# Designing a minibinder against a Fis family regulator

The target is a Fis family transcriptional regulator from Paraburkholderia, possibly a single domain of the protein. Its binding site combines hydrophobic helix surfaces, a tryptophan-bearing loop and several acidic side chains.

Target sequence: MRTVYVAWFLQQAGYGDEPLELYKLAEYAVEAALTLAHESGEWRLADDALPVFEKLLALHDSQLAVAPLHKVVDAERRLARFLHGTASSPIPEGE

Starting binder: SPEEGFQEMRREVVEEMLRRARRAAEEAAEGEGPEEARRRVAEAVERLARAVTAFLTDIYEDFLARYGQ

Predicted starting complex, target first:
Amino acid sequence: MRTVYVAWFLQQAGYGDEPLELYKLAEYAVEAALTLAHESGEWRLADDALPVFEKLLALHDSQLAVAPLHKVVDAERRLARFLHGTASSPIPEGE
Amino acid sequence: SPEEGFQEMRREVVEEMLRRARRAAEEAAEGEGPEEARRRVAEAVERLARAVTAFLTDIYEDFLARYGQ
């Protein structure tokens, strides 16, 4: 989940131009995998999760190539602050 | 074991994503010189392998943090 949220924070800092839906679908796919593993002990990803992860990882690779180090550190600090907060997701529900 | 199940899933996902990326990179490299096409495909595959492995490892760490105590 960390990669999804760091990529989101980097896009909010001006690095990347993907629709909100990408982040929502990636978050959902990770949550579904965690829930399945907890409830059943089985590790699986939905078949439609792979294209979403491919796109997210390509985005994040580009972000790391372009963003100054202090911007990446800031995004990781935002993640740490989120994890100490009470919100369930830093990604908005929609428009 | 829970870890063995995860490692099996990780291996399968990494293999599938690398196969898809290799095909896409080979298609994108058409019309380029053979040496440059080979280098671009190798670089794309290597970068993806590292990224996917780290991404899936983070998911396992999330599981341990939530449920492993």
């Amino acid at each position: 989940m960390r990669t999804v949220y760091v990529a989101w924070f980097l896009q909010q800092a001006g690095y990347g131009d993907e629709p909100l839906e990408l982040y929502k679908l990636a978050e959902y796919a990770v949550e579904a995998a965690l829930t399945l593993a907890h409830e059943s002990g089985e590790w699986r990803l939905a078949d439609d999760a792979l294209p979403v992860f491919e796109k997210l990882l390509a985005l994040h690779d580009s972000q790391l190539a372009v963003a100054p180090l202090h911007k990446v550190v800031d995004a990781e600090r935002r993640l740490a602050r989120f994890l100490h907060g009470t919100a369930s997701s830093p990604i908005p529900e929609g428009e | 074991s829970p870890e063995e199940g995860f490692q099996e899933m990780r291996r399968e996902v990494v293999e599938e994503m690398l196969r898809r990326a290799r095909r896409a990179a080979e298609e994108a490299a058409e019309g380029e010189g053979p040496e440059e096409a080979r280098r671009r495909v190798a670089e794309a595959v290597e970068r993806l392998a590292r990224a996917v492995t780290a991404f899936l490892t983070d998911i396992y760490e999330d599981f341990l943090a939530r449920y492993g105590q």

The 69-residue binder presents two helices. Helix 1 runs past target W43, L45, L50 and E54, while helix 2 reaches target L57, F53, L34 and H38. All structures and binding effects here are computed rather than measured, and may be mistaken.

Each trial mutates the parent, the best design so far. Residues belong to the binder unless marked as the target's.

## Trial 1: P2I and E61S

P2I with E61S is predicted to improve binding. At the start of helix 1, P2 only grazes target W43, whereas I2 rests against target G41 and W43 and forms a backbone hydrogen bond to the tryptophan. Position 61 makes no steady contact in either form. Isoleucine, which has the backbone NH that proline lacks, is the likelier contributor. This variant becomes the parent.

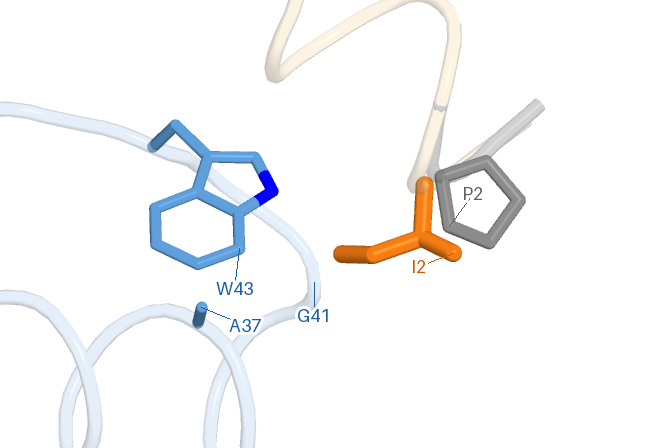
P2I near target A37, G41 and W43, with the old side chain gray, the new one orange and target residues blue. Only one of the repeated predictions is pictured each time, with dashes for its possible hydrogen bonds; the discussion ignores those that don't recur across predictions.

## Trial 2: F6V, R20L, A51F and D58F

F6V, R20L, A51F and D58F are far inferior by the score. In the parent, F6 touches target W43, R20 forms a salt bridge with target E54, A51 skims target L57 and D58 lies against target R2. The variant cannot be placed reliably, so its contacts are unknown. Lost charges and added bulk are both plausible causes.

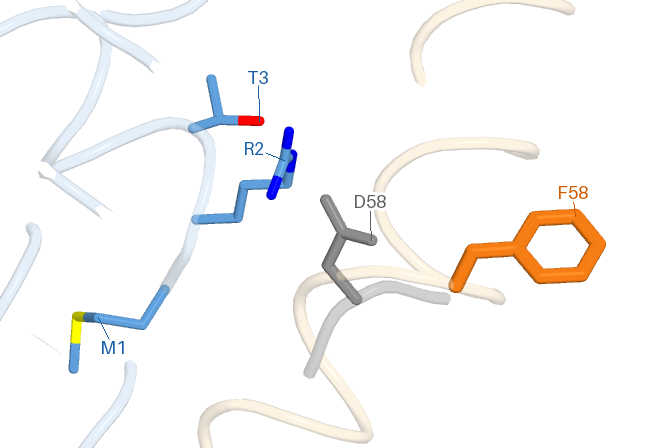
D58F, overlaid on the parent's pose, near target M1, R2 and T3.

## Trial 3: R20A, V52L, D58T and D62N

Together, R20A, V52L, D58T and D62N are predicted to impair binding severely. Again the binding geometry is uncertain. The set enlarges V52, beside target L57, and neutralizes D62, which hydrogen-bonds to the backbone of target M1. Like trial 2, it removes the charges at 20 and 58, suggesting that one or both matter.

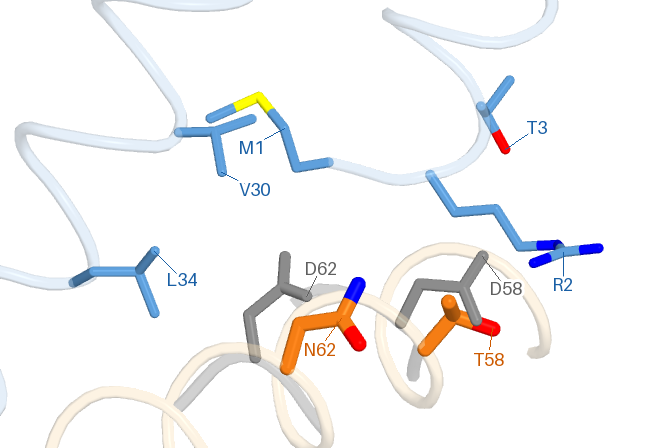
D62N and D58T, overlaid on the parent's pose, near target M1, R2, T3, V30 and L34.

## Trial 4: M9L, F63M, R66M and Y67Q

The score finds M9L, F63M, R66M and Y67Q greatly inferior. L9 keeps methionine's contacts with target W43 and L45, but the end of helix 2 loses much of its hold. F63 spans target L34, A37, H38 and W43, while M63 reaches only W43. M66 trades a salt bridge with target E31 for contact with target H38, which position 67 no longer touches. These losses probably add up.

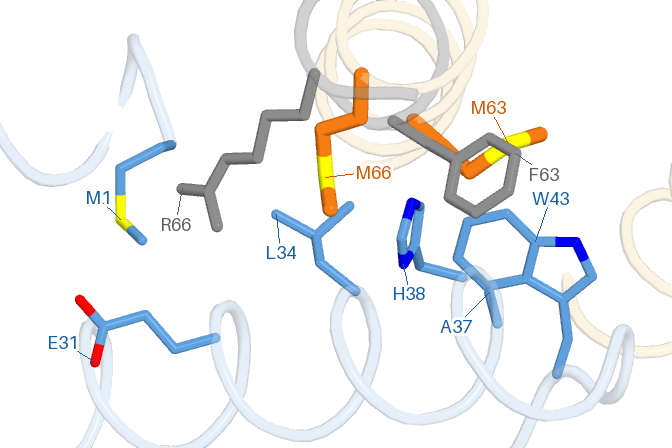
F63M and R66M near target E31, L34, A37, H38 and W43.

## Trial 5: F6M and M9L

Pairing F6M with M9L is predicted to impair binding. Both positions still meet target W43, and L9 retains target L45. As in trial 4, V13 loses target L45 while I2 gains target A37. Branched leucine may shift the fit along the loop, and methionine may match the tryptophan less well than a flat ring does.

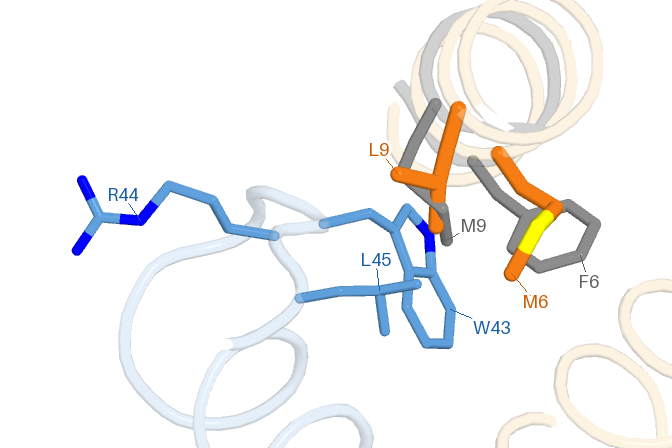
M9L and F6M beside target W43, R44 and L45.

## Trial 6: V52L and F55Y

V52L plus F55Y gives a design far inferior by the score. L52 still touches target L57, and Y55 keeps phenylalanine's partners, target T3, V4, F53 and L57. The contacts do not explain the drop, though leucine might crowd the helix 2 interface, or the tyrosine hydroxyl might be costly to bury.

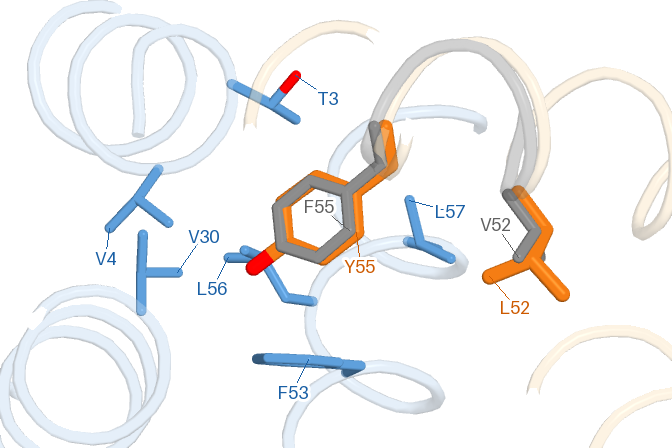
F55Y and V52L near target T3, V4, F53 and L57.

## Trial 7: F6Y, E16D, D58N and D62E

F6Y, E16D, D58N and D62E are predicted to impair binding. Y6 and E62 preserve the earlier contacts. However, the shorter D16 scarcely reaches target L50, N58 loosens contact with target R2, and F55 loses target V4. Even conservative mutations can thin an interface, although no single cause is isolated here.

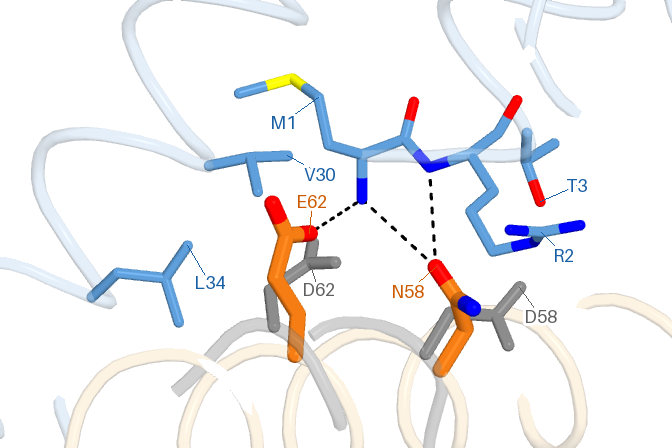
D62E and D58N near target M1, R2, T3 and L34.

## Trial 8: M17Y and Y67S

With M17Y and Y67S, predicted binding is heavily impaired. M17 lies against target L50, F53 and E54. Tyrosine adds a hydrogen bond to the target L50 backbone but loses target F53. Meanwhile, little S67 hardly reaches target H38, and F63 loses target L34. The new bond apparently cannot repay the lost packing.

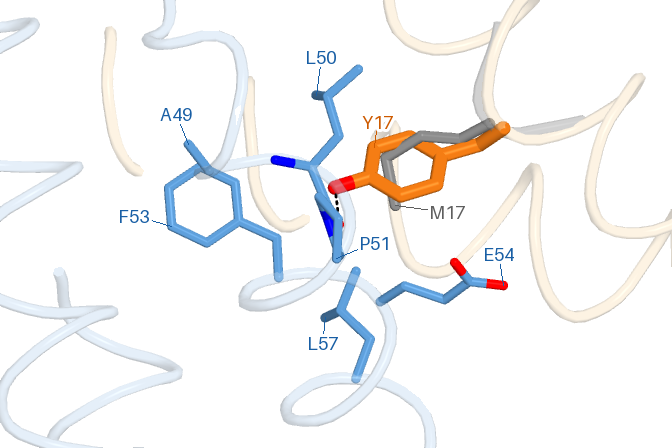
M17Y beside target L50, F53, E54 and L57.

## Trial 9: F55L and I59V

F55L and I59V leave the score essentially unchanged. L55 gives up target T3 and V4 but keeps target F53 and L57, and V59 retains target V30, L34 and W43. A51 also settles against target L57. The middle of helix 2 seems to tolerate smaller hydrophobic residues. The parent stays.

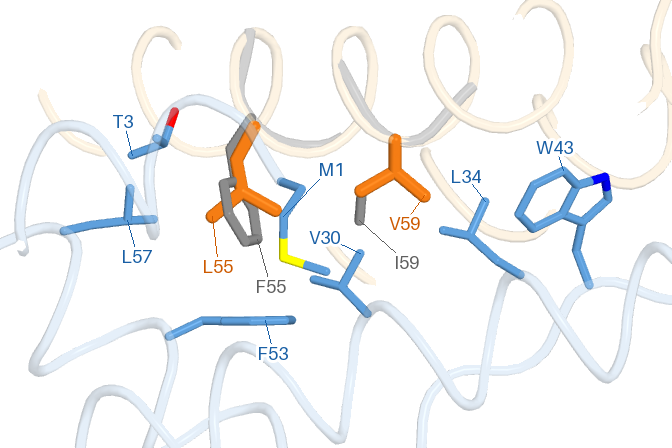
F55L and I59V near target T3, V30, L34, W43, F53 and L57.

## Trial 10: I2P and Y67F

The combination of I2P and Y67F is inferior by the score. F67 maintains contact with target H38, but proline forfeits target G41 and the backbone hydrogen bond to target W43. This mirrors trial 1 and supports a role for I2, though the missing tyrosine hydroxyl could also matter.

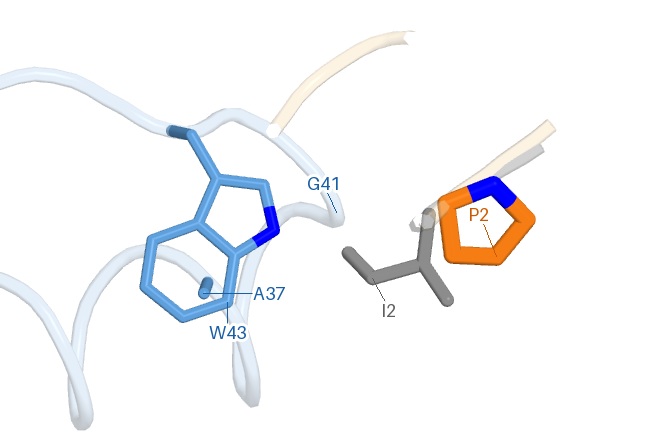
I2P near target A37, G41 and W43.

## Trial 11: M17V, V52I, F55M and F63M

M17V, V52I, F55M and F63M are predicted to impair binding. The short V17 reaches only target L50, M55 loses target T3 and V4, and M63 loses target A37 and H38. I52 gains target F53, and L48 and A51 gain target L57, without rescuing the design. Since trial 9 tolerated similar losses at 55, positions 17 and 63 are likelier suspects, along with extra bulk at 52.

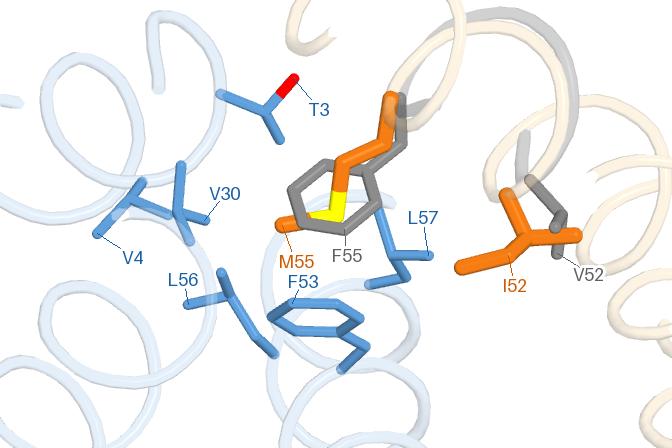
F55M and V52I near target T3, V4, F53 and L57.

## Trial 12: I59V and F63L

By the score, I59V with F63L is inferior. V59 keeps its partners, while L63 holds target L34, A37 and W43 but misses target H38. Because I59V was tolerated in trial 9, albeit alongside F55L, suspicion falls on F63L. Phenylalanine's broad ring seems best suited to this patch.

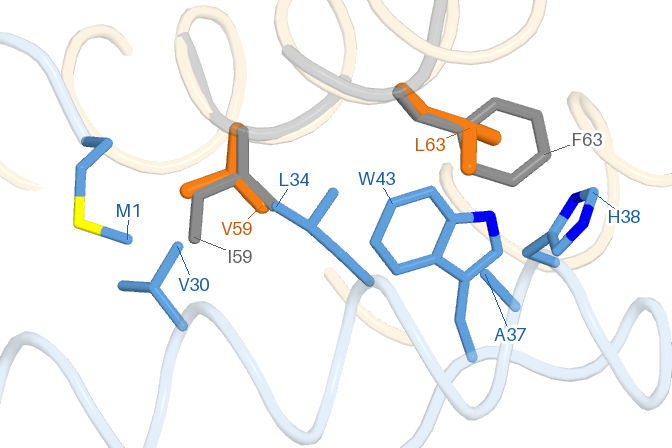
F63L and I59V near target V30, L34, A37, H38 and W43.

## Trial 13: V52A and L56M

V52A and L56M yield a design superior by the score. A52 has less contact with target L57 than valine did, and position 56 still only brushes target L45. F55 loses target V4, but helix 1 gains: M9 meets target R44, M17 target L57 and R20 target L50. A smaller residue at 52 may let the helices settle better, consistent with the poorer variants carrying leucine or isoleucine there. Both mutations are carried forward.

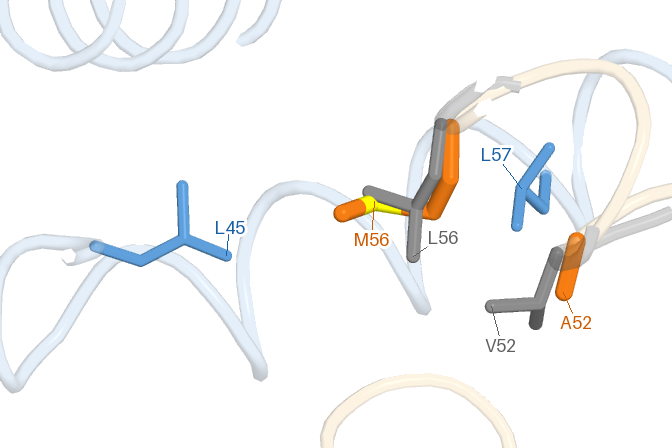
V52A and L56M near target L45 and L57.

## Trial 14: I2V and M17Q

I2V and M17Q are predicted to impair binding sharply. V2 keeps the hydrogen bond to target W43 but loses target G41. Q17 hydrogen-bonds to the target L50 backbone and touches target E54, abandoning target F53 and L57. As with tyrosine in trial 8, a polar group appears to be a poor substitute for hydrophobic contact here.

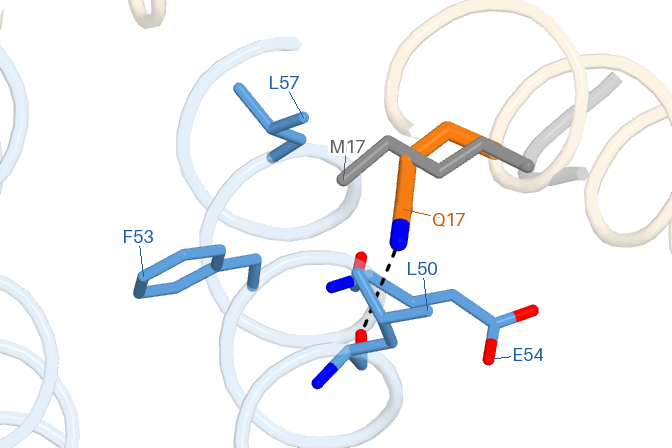
M17Q beside target L50, F53, E54 and L57.

## Trial 15: V13A, M17L, L48M and F55L

V13A, M17L, L48M and F55L together are predicted to improve binding. L17 loses target L57 but keeps target L50, F53 and E54, while the longer M48 makes firmer contact with target L57. A13 largely withdraws from target L45, and L55 gives up target T3. The gain may reflect a better fit around target F53 and L57, though no mutation can be credited alone. All four enter the parent.

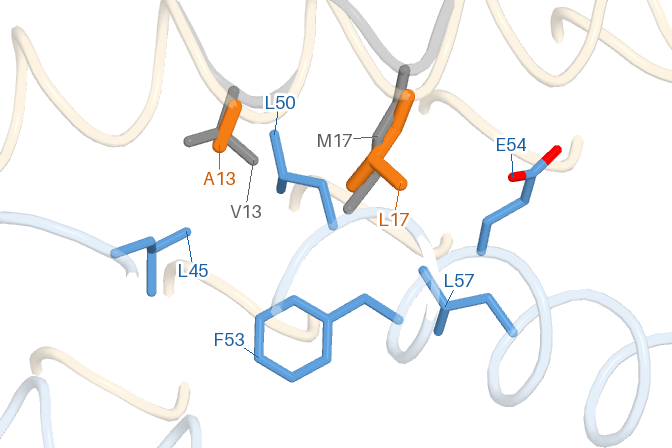
M17L and V13A near target L45, L50, F53, E54 and L57.

## Trial 16: M9Q and M48R

M9Q with M48R is far inferior by the score. Q9 keeps target W43 and R44 but loses target L45. R48 touches target L57 and A58 and forms a salt bridge with target D61, but R47 loses its own bridge to that residue. The variant thus merely relocates a salt bridge while putting polar groups beside leucines, a likely cost.

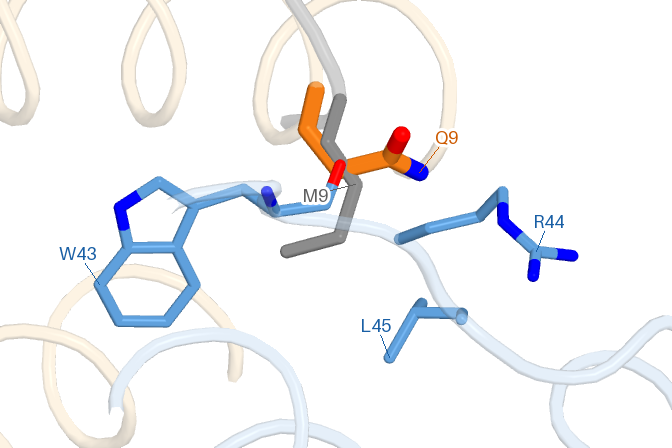
M9Q beside target W43, R44 and L45.

## The resulting design

The best design comes from trial 15. It carries P2I, V13A, M17L, L48M, V52A, F55L, L56M and E61S, is far superior to the start by the score, and has a confidently modelled interface.

Final sequence: SIEEGFQEMRREAVEELLRRARRAAEEAAEGEGPEEARRRVAEAVERMARAATALMTDIYSDFLARYGQ

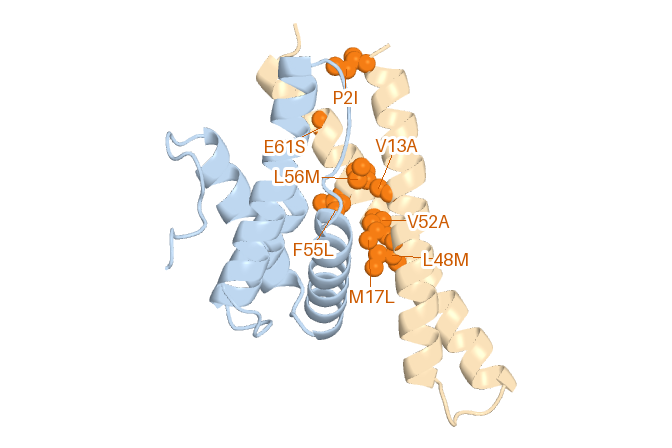
The final complex, with the target pale blue, the binder pale orange and side chains that differ from the start as orange spheres.

## What this target wants from a binder

The predictions favor hydrophobic cover on two patches, though every trial combined mutations, so individual preferences are inferred. Target W43 and its surroundings are covered by I2, with its backbone hydrogen bond, plus F6, M9, I59, Y60 and F63. F63 and Y67 extend this cover to target H38. On the second patch, formed by target L50, F53 and L57, the predictions favor leucine or methionine at 17, methionine at 48, leucine at 55 and a small residue at 52.

Around these patches, the favored designs retain salt bridges from R20, R47 and R66 to target E54, D61 and E31, respectively, along with D58 and D62 near the target's N-terminus. The predictions argue against proline at 2, polar groups at 9, 17, 48 or 55, extra bulk at 52 and loss of the ring at 63.